# Mutational analysis of a nanobody designed against archease

The target was archease from Methanomicrobiaceae, possibly a single domain of the protein.

Target sequence: MPFSEQEHTADVLMHVCGATEKALFEESARALFSIMFPSSGEGNVSIRFSLTENDKNHMLHEFLSEILFYAEVECVALCRAEVIFTSSGLTAELFGEPFNREKHAGGTEVKGVSLSGMEITRTDEGWCTLVLFDV

Starting nanobody, numbered sequentially along the chain: QVQLQESGGGLVQPGGSLRLSCAASGSIGRFVAMGWYRQTPGNQRELVATIFSSGIPKYADSLKGRFTISRENAENTVYLQMNSLKPEDTAIYYCKYHDRIEEGYYVPYWGQGTQVTVSS

The predicted pose of the binder on its target:
Amino acid sequence: MPFSEQEHTADVLMHVCGATEKALFEESARALFSIMFPSSGEGNVSIRFSLTENDKNHMLHEFLSEILFYAEVECVALCRAEVIFTSSGLTAELFGEPFNREKHAGGTEVKGVSLSGMEITRTDEGWCTLVLFDV
Amino acid sequence: QVQLQESGGGLVQPGGSLRLSCAASGSIGRFVAMGWYRQTPGNQRELVATIFSSGIPKYADSLKGRFTISRENAENTVYLQMNSLKPEDTAIYYCKYHDRIEEGYYVPYWGQGTQVTVSS
């Protein structure tokens, strides 16, 4: 049966830090936007959602995964996220503009976000983690 | 609040078939997408199949051709037909429902999961 698992050399691995856990989540989203929508800016698009999850690693993974989903479903080019942690998870607001092929064609499709290697830790640089984007 | 009721899991022999169902009830907003994820111990949940409000399905590449997602005409129930089951399909299968509560505001919901076990 001739098949093989593809190497991870095409995927994008990011090291992300923030001064707070809120900033870490927001910077992780900005890293994702830089891959998907390198030319995006603020416009009239605002998308809000909530998540329920107590584990911060799983919460970050779910947060980034929902961003992929809403960008696709709403056909938007996102540039910024704001996060508010709640007792049971988070609420998020995503900002950007309608996707425009001429403006946004330079981005890379992100197929998924891996939980593998995602471990939020406190360091001298603040709250940090690795994030692997499957492109 | 949305409640999800999964059913149809169980024990099946390799090569067999199962049909999972997931019914959404409660304070339903506007349906966006509904689908299935699966999880084995020590691993993350992975996409199996999603069906969008448009009726368009999306499948994990490795499962296409064996699994079919469909939605009942009443639109609050989705089914996952699983054929040619293999031992590696053994997992807890979770229903996920994406709801739009109001313009620009979305909430995803998860079911409690149903066990599928494929063994001889």

All structures and outcomes described here came from a structure prediction model, and real binding may differ.

## 1. Variant V32I + Y106M

V32I + Y106M greatly underperformed the parent, at this point the starting nanobody, in silico. The binder's V32, in CDR1, had rested against target F69. Its Y106, in CDR3, had packed against target I47, Y70 and E74, hydrogen-bonded to E74, and paired backbone to backbone with R48 and S50. Isoleucine adds bulk and methionine lacks both ring and hydroxyl, so either could have contributed to the model's failure to place the variant confidently.

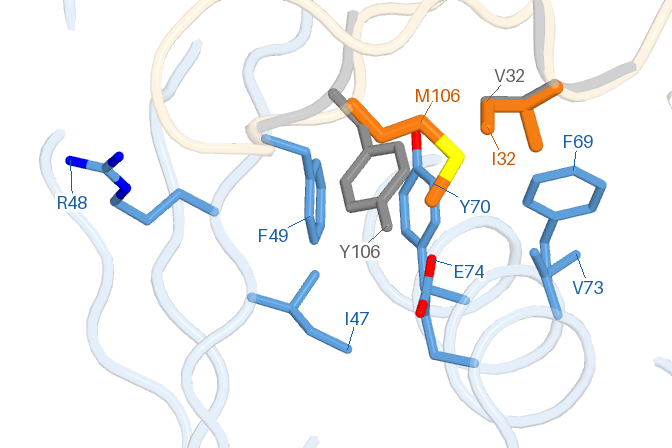
V32I + Y106M overlaid on the parent's pose near target I47, F69, Y70 and E74, with old side chains gray, new ones orange and target residues blue. The close-ups each come from a single predicted structure, whose polar contacts are dashed; only those that persist from model to model count as bonds in the text.

## 2. Variant H98Q + Y105V

The calculation strongly disfavored H98Q + Y105V. In the parent's CDR3, H98 hydrogen-bonded to target E66 and lay against F69 and Y70, while Y105 covered target R48 and F49. Both mutations removed a flat ring, which may explain why no reliable pose emerged, although their effects could not be separated.

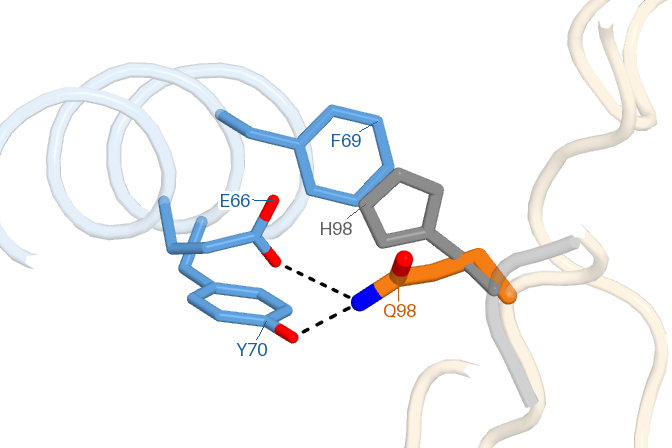
H98Q beside target E66, F69 and Y70.

## 3. Variant K58R + V107H

K58R + V107H gave a much poorer predicted binder. The binder's K58, in CDR2, had formed a salt bridge with target E72, whereas V107, in CDR3, only grazed target S50 and Y70. Arginine preserves the positive charge, yet the docking became uncertain. Its broader tip or the larger histidine may have fitted badly, but the old contacts offered no clear explanation.

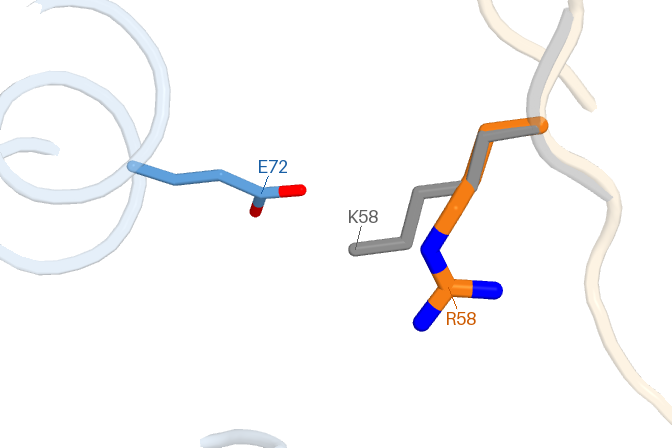
K58R overlaid on the parent's pose beside target E72.

## 4. Variant V32M + R100H

V32M + R100H was predicted to be very harmful, and the complex lost its defined arrangement. Methionine put a longer chain where the binder's V32 had met target F69. In CDR3, the shorter and mostly neutral histidine was unlikely to preserve the salt bridge from R100 to target E74. Neither mutation was tested alone.

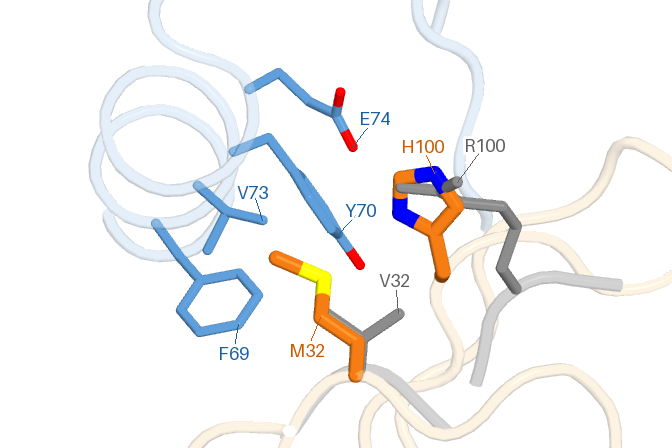
V32M + R100H overlaid on the parent's pose near target F69, Y70, V73 and E74.

## 5. Variant Y105R

On its own, Y105R underperformed the parent by a wide margin in silico, leaving no dependable pose. The binder's tyrosine had lain across R48 and F49 on a target strand. Arginine replaced that aromatic surface and may also have been repelled by R48. A need for the ring would fit both this result and the earlier variant containing valine here.

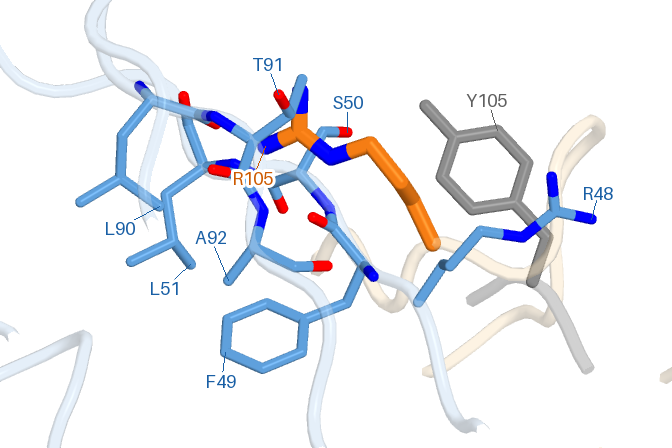
Y105R overlaid on the parent's pose near target R48, F49, S50 and L51.

## 6. Variant K58Y + K96Y

K58Y + K96Y was heavily disfavored by the calculation. The binder's K58 and K96, the latter in CDR3, had formed salt bridges with E72 and E66, respectively, on a target helix. Neutral, bulky tyrosines cannot complement these glutamates in the same way. That plausibly explained the unresolved docking, without showing which lysine mattered more.

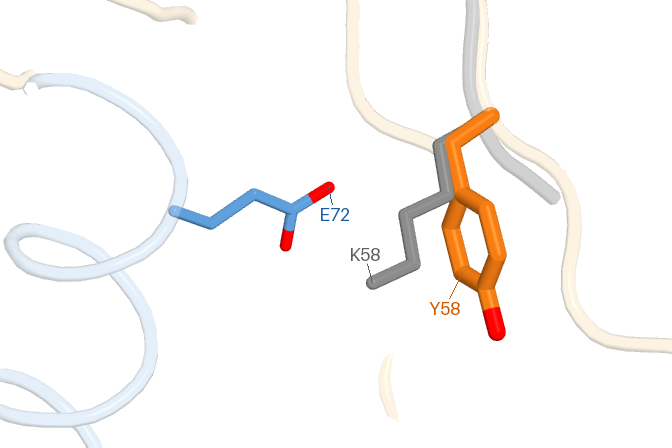
K58Y overlaid on the parent's pose beside target E72.

## 7. Variant Y106F

The single mutation Y106F produced a far poorer predicted binder, which the model could not position with confidence. Phenylalanine retains the ring that had packed against target I47 and Y70, and its backbone can make the same bonds. It lacks only the hydroxyl, suggesting that the hydrogen bond to target E74 was important for holding CDR3 in place.

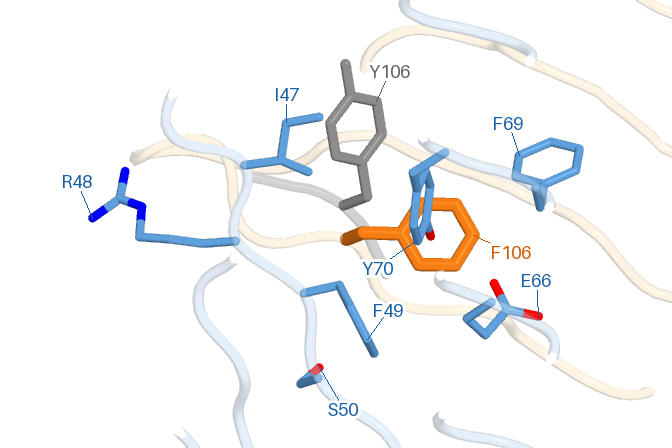
Y106F overlaid on the parent's pose near target I47, R48, S50 and Y70.

## 8. Variant G104D + Y106S

G104D + Y106S was predicted to be severely harmful and yielded no trustworthy complex. The binder's G104, in CDR3, had shared a backbone hydrogen bond with target R48, possibly in a conformation that suits only glycine. Serine kept a hydroxyl at binder position 106, but was probably too short to reach target E74 or fill the space between I47 and Y70. Either change could have sufficed.

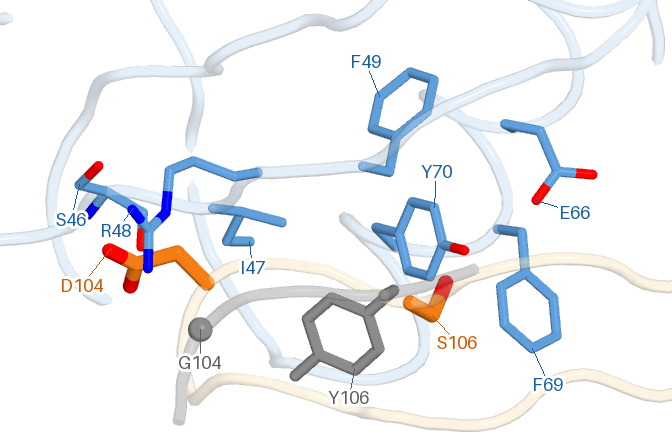
G104D + Y106S overlaid on the parent's pose near target I47, R48, F49 and Y70.

## 9. Variant F52I + G104T

In silico, F52I + G104T badly underperformed the parent. The binder's F52, in CDR2, had packed against the hydrophobic target residues F69 and V73, and isoleucine offers a smaller, nonaromatic surface. Branched threonine may also have restricted the backbone where G104 bonded to target R48. The resulting uncertainty in the pose could not be assigned to one mutation.

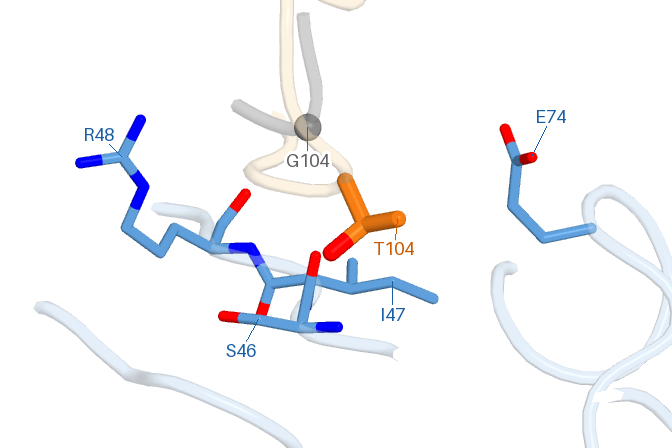
G104T overlaid on the parent's pose near target S46, I47, R48 and E74.

## 10. Variant I101V

I101V outperformed the parent in silico and was carried forward as the new parent. Neither isoleucine nor valine at this CDR3 position made lasting contact with the target, so the contacts did not explain the gain. The smaller side chain may have helped the loop settle into its bound shape.

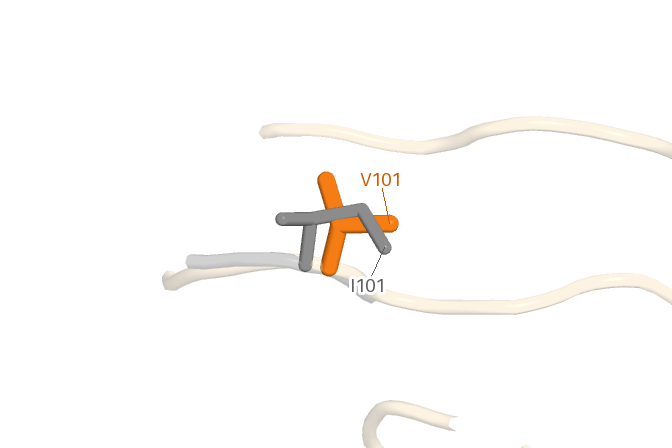
I101V, with no target residue close enough to be drawn.

## 11. Variant I56R

The calculation strongly disfavored I56R relative to the I101V parent. The binder's I56, in CDR2, had no persistent target contact, yet the variant could not be docked reliably. No lost contact accounted for this, though a long, charged side chain might have disturbed the loop carrying F52 and K58.

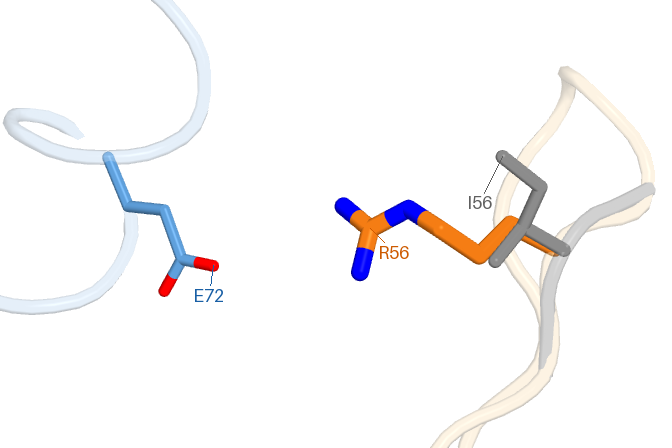
I56R overlaid on the parent's pose near target E72.

## 12. Variant Y106N

Y106N was predicted to be highly harmful, with no well-defined pose remaining. Asparagine can donate a hydrogen bond, but it has neither the reach of the binder's tyrosine toward target E74 nor its ring for packing against I47 and Y70. Together with Y106F, this suggested that the site needed both ring and hydroxyl.

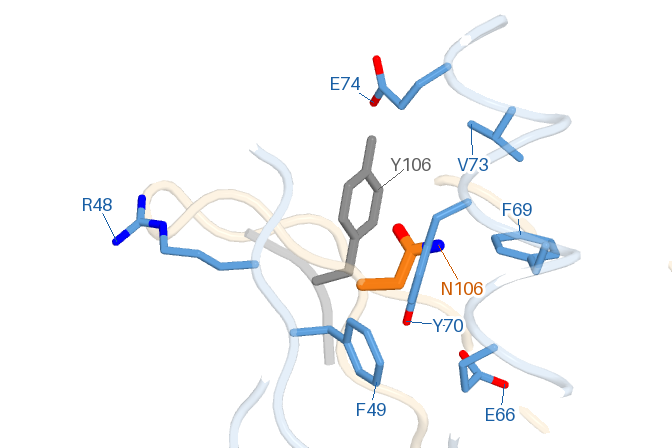
Y106N overlaid on the parent's pose near target R48, F69, Y70 and E74.

## 13. Variant Y106W + P108D

A much poorer predicted binder resulted from Y106W + P108D, whose placement on the target was unresolved. Tryptophan is larger than tyrosine and holds its hydrogen-bond donor in a different position. The binder's P108, in CDR3, had packed against target L51 and E66, so aspartate brought a negative charge next to a hydrophobic residue and another acid. Both were plausible causes.

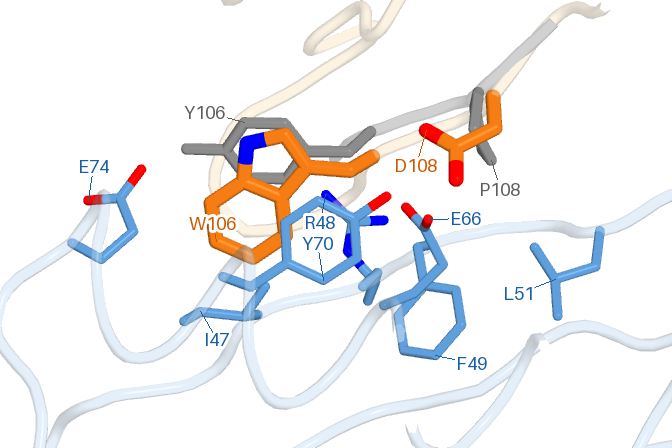
Y106W + P108D overlaid on the parent's pose near target I47, L51, E66, Y70 and E74.

## 14. Variant G29S + S54N

G29S + S54N was favored by the calculation, and both mutations joined I101V in the new parent. Binder positions 29, in CDR1, and 54, in CDR2, lacked stable target contacts before and after the change. An indirect effect on loop shape was possible, but the contacts gave no reason for the improvement, and neither mutation could be credited individually.

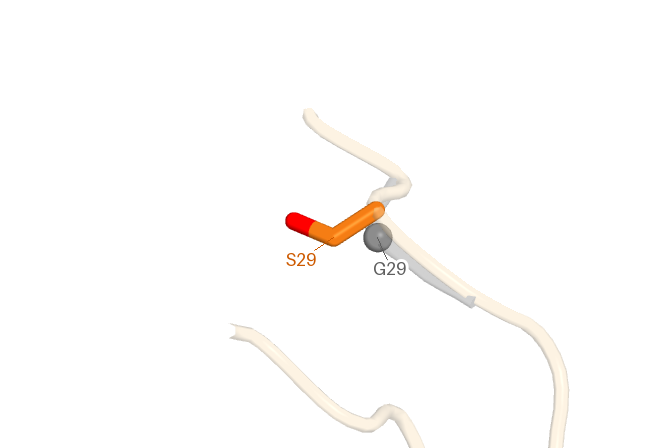
G29S, with no target residue close enough to be drawn.

## 15. Variant F52S + Y106S

F52S + Y106S underperformed the updated parent drastically in silico. Small, polar serines replaced the binder rings that had met target F69 and V73 at position 52, and I47, Y70 and E74 at position 106. Losing so much packing surface probably explained the absence of a credible pose, although the contribution of each site remained unknown.

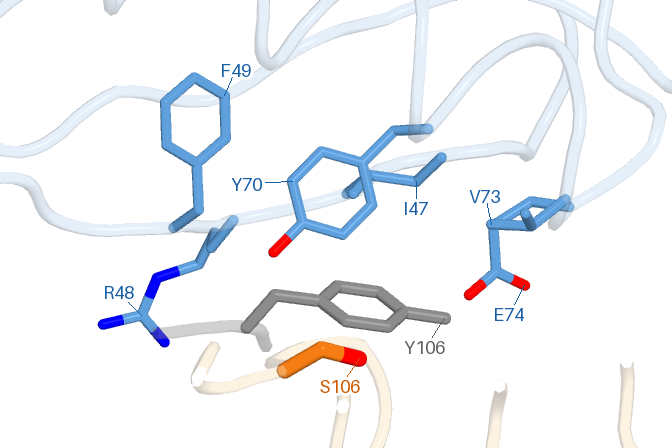
Y106S near target I47, R48, Y70 and E74.

## Final design

The best design overall carried G29S + S54N + I101V. It was a far better predicted binder than the starting nanobody, and its interface was modelled with confidence.

Final sequence: QVQLQESGGGLVQPGGSLRLSCAASGSISRFVAMGWYRQTPGNQRELVATIFSNGIPKYADSLKGRFTISRENAENTVYLQMNSLKPEDTAIYYCKYHDRVEEGYYVPYWGQGTQVTVSS

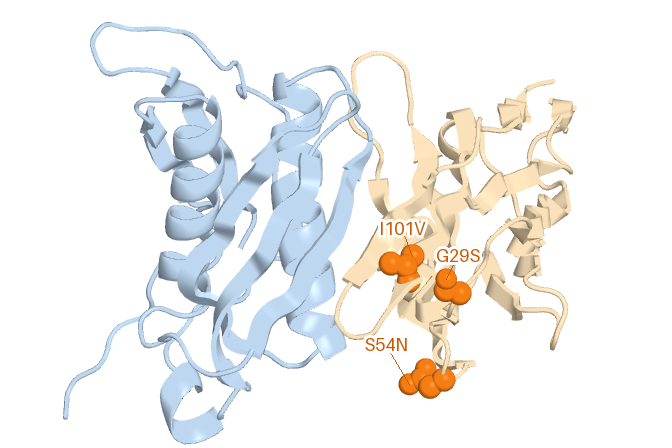
The final complex, with the target pale blue, the binder pale orange and the side chains that differ from the start shown as orange spheres.

Most starting contacts persisted. The binder's Y105 gained packing and a hydrogen bond with target S50, and framework W110 hydrogen-bonded to target E62. Framework Q44, already bonded to the backbone of target L115, also engaged V113 and S114. The salt bridge from binder R100 to target E74 was no longer seen, suggesting that it was dispensable.

## What the predictions favored against this target

Along the target strand from I47 to L51, the predictions favored a CDR3 that paired with the backbone through G104 and Y106. Tyrosine at binder position 106 had the strongest support, as its ring packed against target I47 and Y70 and its side chain reached E74. The retained design also had an aromatic Y105 over target R48 and F49, an acidic E102 paired with R48, and a compact P108 against L51.

On the target helix, F69 and V73 were covered by nonpolar surface, with the binder's small V32 and A33 against F69 and its aromatic F52 against both. Target E66 was met by binder K96 and H98, and target E72 by binder K58. These preferences were less certain, because the positions were changed only in combination or left untested.

The calculations argued against replacing Y106, even with phenylalanine, and against arginine at binder positions 105 and 56. Variants that gave G104 a side chain or removed the lysines also fared poorly, always with more than one mutation present. The only predicted gains came from modest changes at loop positions without steady target contact, with the residues that carried the interface left intact.